How does a small helical protein grip a set of β-strands where greasy and polar side chains lie close together? It has to cover the hydrocarbon without leaving polar groups stranded. The target here is a polyketide cyclase from Pseudomonas, and the binder is a 63-residue minibinder. Every structure and binding effect below is computed, not measured.

Target: MPGPDGCLIASGSRTKVHKIASYNQILESENMTLQLPDVVQAYFAVTNGGDAAQLASCFCSDATVSDERKTYEGTTAIEAWQQEARRAFIYQVQPLHALQGQGRLTVIARLVGNFPGSPVQLSHVFTLEGGRIRSLEITPC

Starting binder: MPLSKEERFQELIRRRRELTKERNRTLAELAERGEPEAERKARQEFARREREISEEFRRLENE

Computed backbone of the complex, before any changes:
């Protein structure tokens, strides 16, 4: 599991810990200050865990996903989209950068797997409603 | 009127997207022409430029 654990980062805490640092702790400290809403963390965790059936709980019942040139509406279509992707490829997704603004959350995530063009970074633009994903747009970056 | 943090974030996304397009075109052309030395050098240079953009993202996120 090369996936991130999302360990919290605090620069003040780092100075208090007199070099217990493993290589993993240092990477998590520097790379994983990314704070994502619970449902977005769950989305990436489900994507990495391979159980597309759990994906529906992350989305509003009438949510949409736009993946380049195709749009998937509703949780049944969204689950089918993820099931097909995982049938076609083995991959992992790691969020790298995020910014909240103007009612949107933009997350840049790296995908590494056996698909043509791996590794790739993709922009994920989320809108949230009631703690669930209302819309997700994925584009190349 | 300086650019907002969000505007600068979107600019970094645009710059990365253009760099990816440039990399893909360049590497495909070099591979098709069978120029492995030039391809290796280009991969190294694109990797350097990609790391620079990633560092700019990190700096912006820490503001």
């Amino acid at each position: 599991m090369p996936g991130p654990d999302g360990c919290l980062i605090a620069s003040g805490s780092r100075t208090k810990v007199h070099k217990i640092a493993s290589y993993n702790q240092i990477l998590e400290s520097e790379n994983m200050t990314l704070q994502l809403p619970d449902v977005v963390q769950a989305y990436f965790a489900v994507t990495n865990g391979g159980d597309a059936a759990q994906l529906a709980s992350c989305f509003c019942s009438d949510a949409t996903v736009s993946d380049e040139r195709k749009t998937y509406e509703g949780t049944t279509a969204i689950e089918a989209w993820q099931q097909e992707a995982r049938r076609a490829f083995i991959y992992q997704v790691q969020p790298l950068h995020a910014l909240q603004g103007q009612g949107r959350l933009t997350v840049i995530a790296r995908l590494v797997g056996n698909f043509p063009g791996s590794p790739v970074q993709l922009s994920h633009v989320f809108t949230l409603e009631g703690g669930r994903i209302r819309s997700l747009e994925i584009t190349p970056c | 009127m300086p650019l907002s943090k969000e505007e600068r974030f979107q600019e970094l996304i645009r710059r990365r997207r253009e760099l990816t397009k440039e990399r893909n075109r360049t590497l495909a052309e070099l591979a098709e022409r069978g120029e492995p030395e030039a391809e290796r050098k280009a991969r190294q240079e694109f990797a350097r430029r990609e790391r620079e953009i990633s560092e700019e993202f990190r700096r912006l996120e820490n503001e």

The site includes the target's strand residues His97, Ala98, Leu99, Ile108 and Gln121, along with its terminal Cys141. Binder helix 1 meets it with positions 5 to 20, and helix 2 with Phe57 and Glu61. Residues mentioned with numbers above 63 always belong to the target. Each round mutates the baseline, the best design so far, and only an improvement replaces it.

Round 1. Is predicted binding increased, decreased or unchanged by R16L?

Result: Greatly decreased. Arg16 hydrogen-bonds to Gln121 and lies against Cys141. Leucine cannot make that bond, and the variant finds no reliable placement, suggesting that the starting design depends on this polar link.

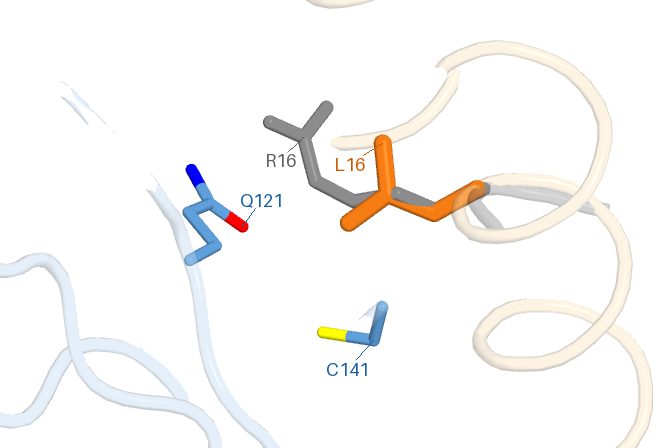
R16L near target Gln121 and Cys141, overlaid on the earlier pose, with the old side chain gray, the new one orange and target residues blue. These views use one predicted model apiece and draw its polar contacts as dashes; the text counts only contacts that most of the models share.

Round 2. What is the call on E61F: keep, cut or indifferent?

Result: Cut; predicted binding is far worse. Glu61 hydrogen-bonds to His97. Phenylalanine trades that bond for a bulky ring that may not fit, and the binding mode becomes uncertain.

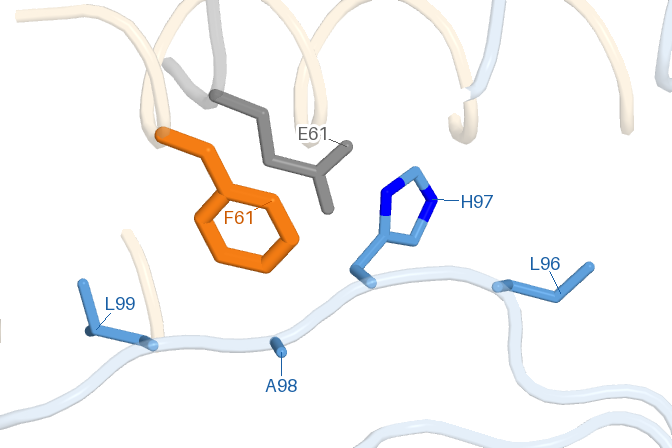
E61F beside target Leu96, His97, Ala98 and Leu99.

Round 3. For predicted binding, is F57Y an upgrade or a downgrade?

Result: A large downgrade. Phe57 rests against His97 and Ile108. Tyrosine adds only a hydroxyl, yet no convincing complex emerges, perhaps because that group lacks room or a partner.

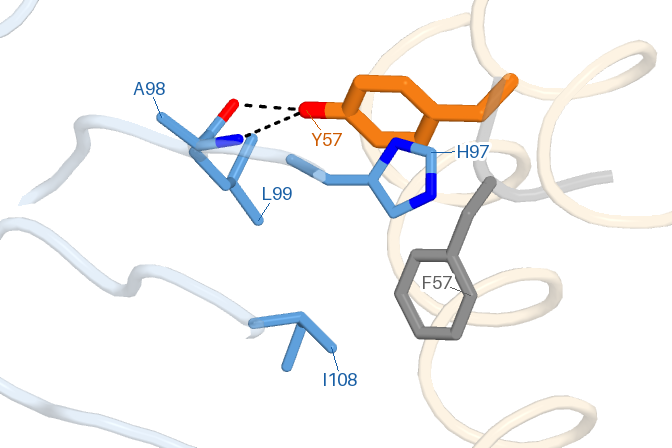
F57Y among target His97, Ala98, Leu99 and Ile108.

Round 4. Does R17E + F57W raise modelled binding, lower it or leave it unchanged?

Result: It lowers it sharply, leaving no dependable pose. Arg17 touches Cys141, where a negative charge might be repelled by the chain's terminal carboxylate. Tryptophan might also crowd His97 and Ile108. Either mutation could be responsible.

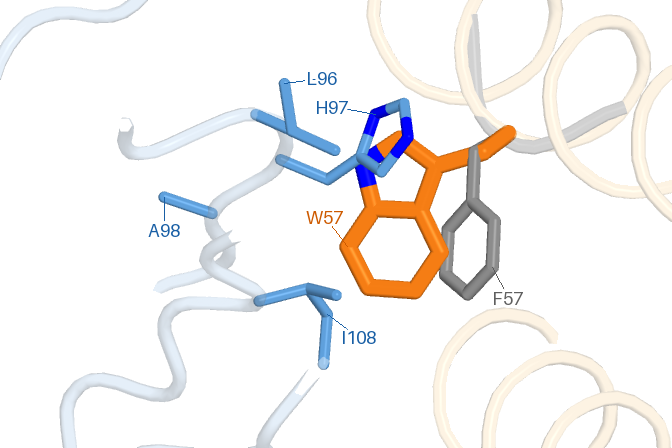
F57W overlaid on the earlier pose, near target Leu96, His97, Ala98 and Ile108.

Round 5. Keep, cut or indifferent on F57T?

Result: Indifferent; predicted binding is about flat. Threonine still touches His97 but loses Ile108. Phe9 and Arg16 now reach Ile108, and Arg16 gains a hydrogen bond to His97, which may compensate. Phe57 stays.

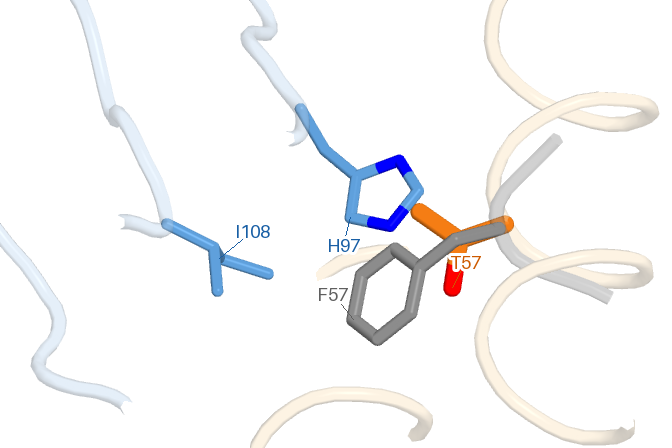
F57T with target His97 and Ile108.

Round 6. Is R16L + S54H a predicted upgrade or downgrade?

Result: A large upgrade, and the new baseline. Leu16 touches Gln121 without bonding to it. Ser54 only grazes His97, whereas His54 lies against it and forms a hydrogen bond. Binder Glu50 also gains a salt bridge to Arg110. Since R16L alone fares badly, His54 appears to supply an anchor that makes leucine acceptable, though S54H is never tested alone.

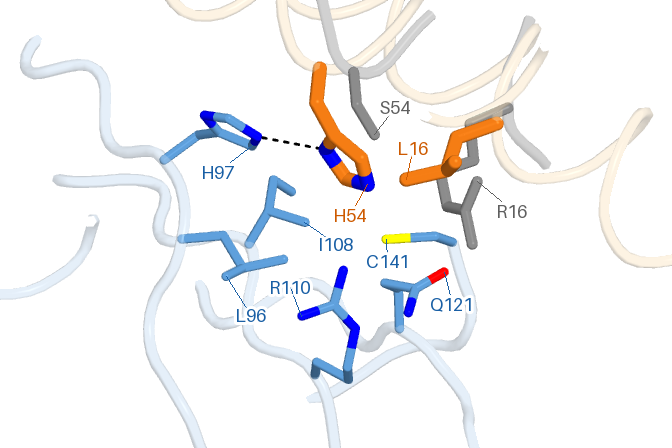
R16L + S54H with target Leu96, His97, Ile108, Arg110, Gln121 and Cys141.

Round 7. How does I13L affect computed binding: up, down or unchanged?

Result: Down. Both isomers touch Ile108 and Cys141, so the contacts do not explain the loss. Isoleucine's branching may simply fit better.

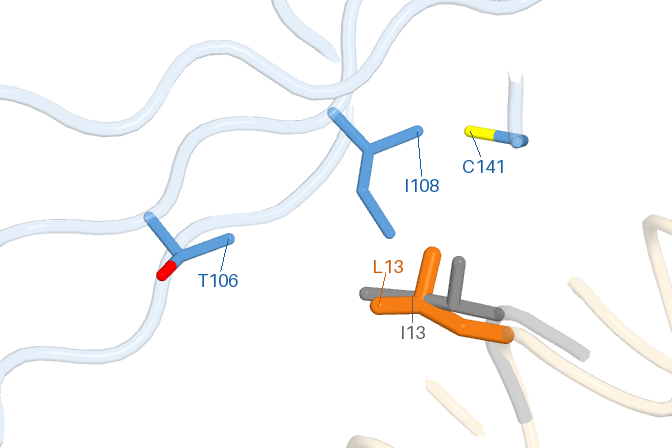
I13L near target Thr106, Ile108 and Cys141.

Round 8. Where does F9L + E50D fall: keep, cut or indifferent?

Result: Indifferent; predicted binding hardly moves, and neither mutation is adopted. Phe9 spans His97, Ala98, Leu99, Thr106 and Ile108, while leucine retains only Leu99 and Thr106. Asp50 preserves the salt bridge to Arg110. Binder Leu60 and Glu61 take over from Lys5 and Glu6 against Leu99, possibly offsetting the missing ring.

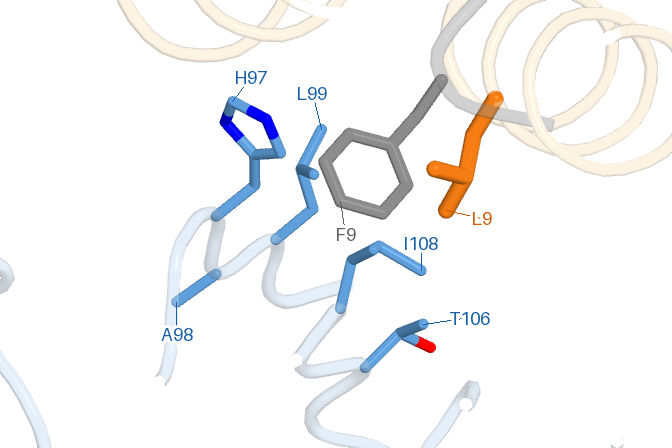
F9L with target His97, Ala98, Leu99, Thr106 and Ile108.

Round 9. Does E50P + F57L upgrade or downgrade the modelled interaction?

Result: It is a large downgrade. Pro50 loses the Arg110 salt bridge, and Leu57 keeps His97 but loses Ile108. Threonine at 57 gives up the same contact at little cost in the starting design, so proline distorting helix 2 is a plausible but unproven cause.

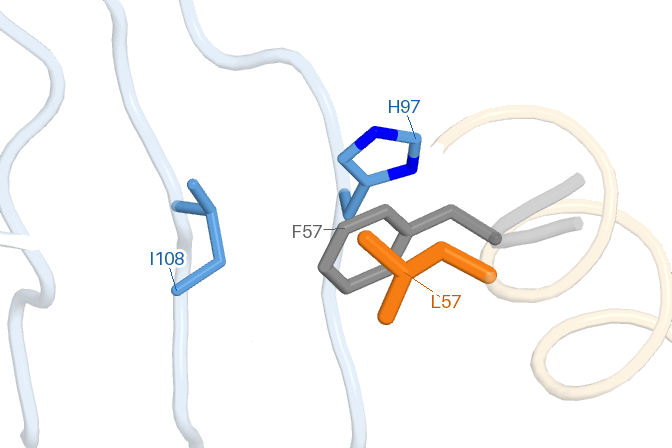
F57L beside target His97 and Ile108.

Round 10. Is expected binding increased, decreased or unchanged with R17I?

Result: Greatly decreased. In this baseline Arg17 hydrogen-bonds to the backbone of Cys141. Isoleucine has neither the reach nor the donor groups, which may be why the variant cannot be placed with confidence.

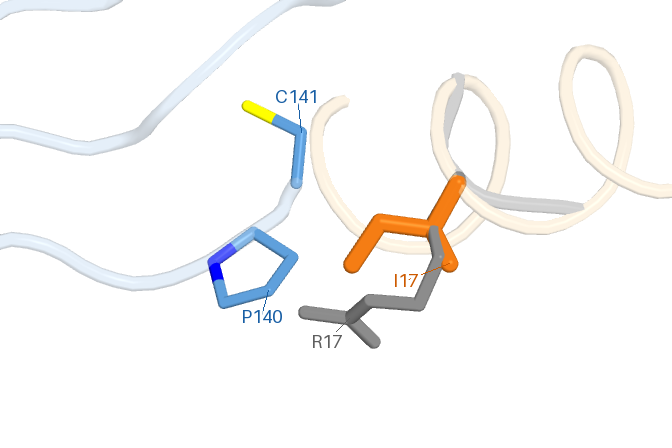
R17I overlaid on the earlier pose, near target Pro140 and Cys141.

Round 11. What is the verdict on R17Y + H54Y: keep, cut or indifferent?

Result: Cut; predicted binding falls steeply, with no settled pose. Tyrosines replace both Arg17, bonded to the Cys141 backbone, and His54, bonded to His97. Their hydroxyls probably cannot reproduce those geometries, but the two effects cannot be separated.

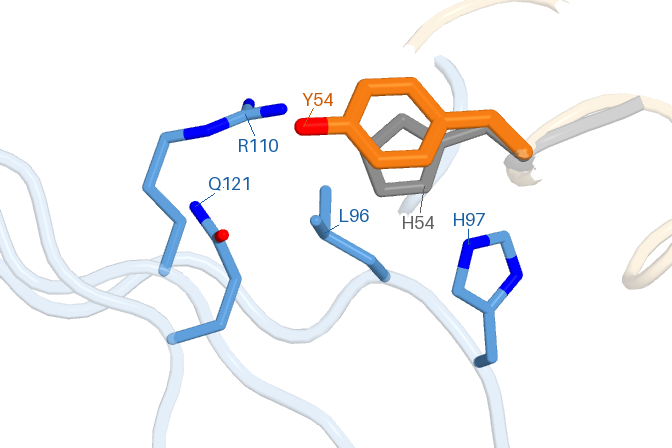
H54Y overlaid on the earlier pose, near target Leu96, His97, Arg110 and Gln121.

Round 12. Is E61V an upgrade or a downgrade in predicted binding?

Result: An upgrade, and it joins the baseline. Valine gives up the hydrogen bond to His97 and merely brushes Ala98, so new contacts do not explain the gain. With His54 already bonded to His97, glutamate may be dispensable, and valine is much less bulky than the phenylalanine of round 2.

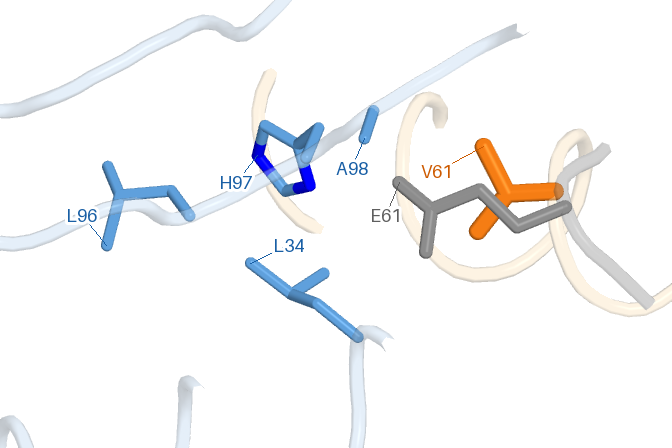
E61V near target Leu34, Leu96, His97 and Ala98.

Round 13. Does modelled binding rise, fall or hold with E50D + R58M?

Result: It falls a long way. In the current baseline Glu50 hydrogen-bonds to Gln121 and Arg58 skims His97. The variant docks differently, with Asp50 at Gly101 and Gln102, and Met58 against Ile108 and Cys141. These contacts reflect a relocated binder, and neither mutation can be singled out.

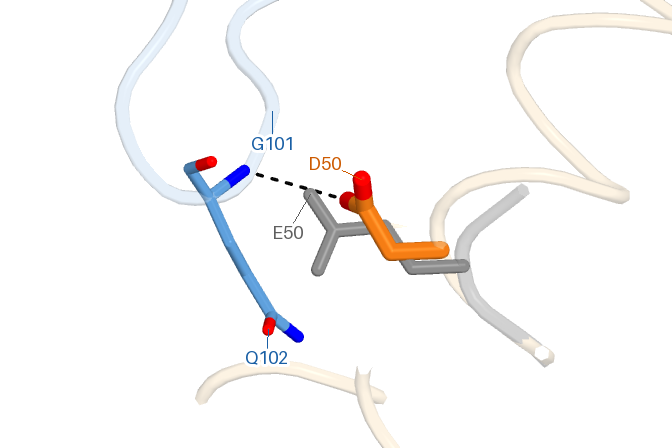
E50D near target Gly101 and Gln102, with the old binder overlaid on the new pose.

Round 14. Keep, cut or indifferent on F9V + E50D?

Result: Cut; predicted binding is much worse. Of Phe9's broad patch, valine retains only Leu99. Asp50 exchanges the Gln121 hydrogen bond for a salt bridge to Arg110. The lost coverage is a likely cause, though aspartate may contribute.

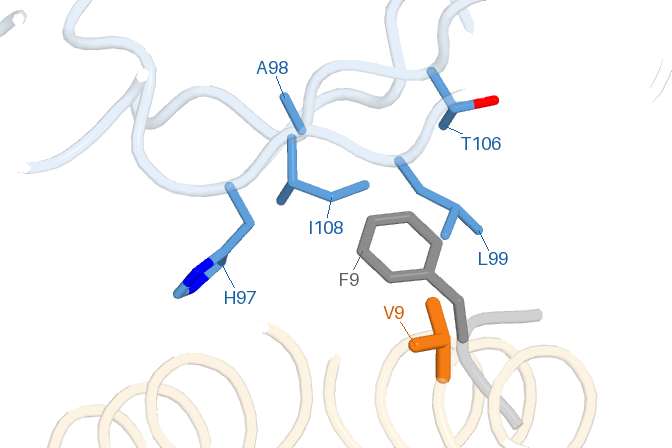
F9V with target His97, Ala98, Leu99, Thr106 and Ile108.

Round 15. For computed binding, is F9I an upgrade or a downgrade?

Result: A large downgrade. Isoleucine also touches only Leu99, the binder shifts, and Glu6 loses a salt bridge to Arg104. This time position 9 alone is responsible. Leucine's tolerance in round 8, on an earlier baseline, suggests that β-branched side chains cover this patch especially poorly.

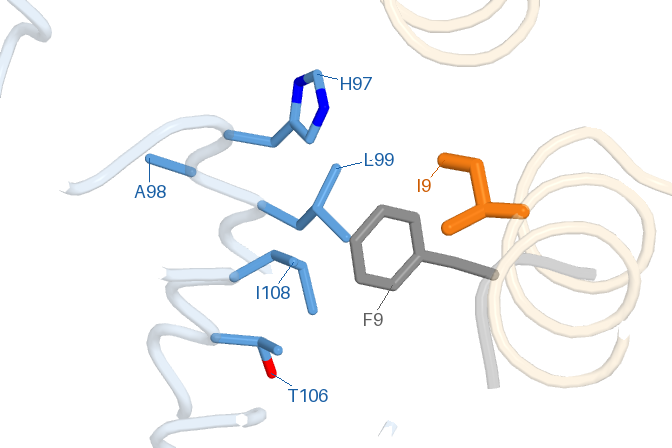
F9I with target His97, Ala98, Leu99, Thr106 and Ile108.

Round 16. Is predicted binding increased, decreased or unchanged by E50N?

Result: Increased, so Asn50 enters the baseline. It keeps the hydrogen bond to Gln121 with a shorter, neutral side chain. His54 now bonds to Gln121 too, while Arg17 and Thr20 gain bonds to the backbones of Pro140 and Cys141, respectively. The amide may let both helices seat better.

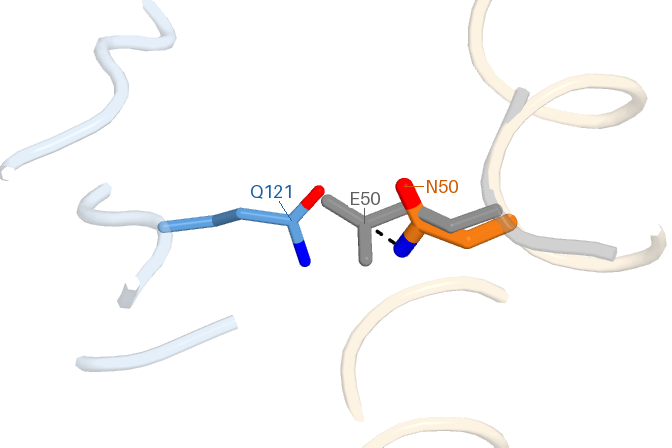
E50N beside target Gln121.

Round 17. What is the call on L16M: keep, cut or indifferent?

Result: Indifferent; predicted binding is essentially level, and Leu16 stays. Methionine touches Gln121 and Cys141 just as leucine does, so either nonpolar side chain seems adequate here.

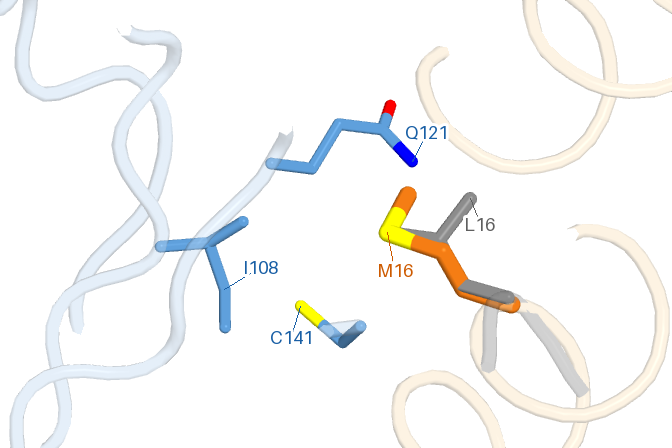
L16M near target Ile108, Gln121 and Cys141.

The best design comes from round 16 and carries R16L + E50N + S54H + E61V. It is predicted to bind far better than the start, with a confidently modelled interface.

Final binder: MPLSKEERFQELIRRLRELTKERNRTLAELAERGEPEAERKARQEFARRNREIHEEFRRLVNE

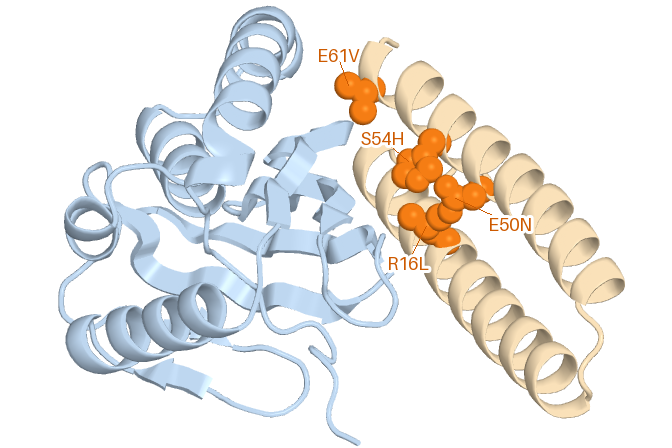
The final complex, with the target pale blue, the binder pale orange and the side chains that differ from the start as orange spheres.

For this target, the predictions favor nonpolar coverage of the strands, secured by well-placed hydrogen bonds. Phe9 covers the patch from His97 to Leu99 and across to Thr106 and Ile108, with Ile13 and Phe57 also against Ile108. On the polar side, they favor histidine at 54 for His97 and Gln121, a neutral amide at 50 for Gln121, and Arg17 with Thr20 for the target's terminal backbone. With His54 present, position 16 accepts leucine or methionine, and 61 does better with valine than glutamate.

The predictions argue against β-branched residues at 9, leucine at 13, replacing Arg17, rings larger than phenylalanine at 57, and removing Arg16 without another polar anchor. Phenylalanine at 61 also fares badly, as do the paired mutations that put proline at 50 or tyrosine at 54.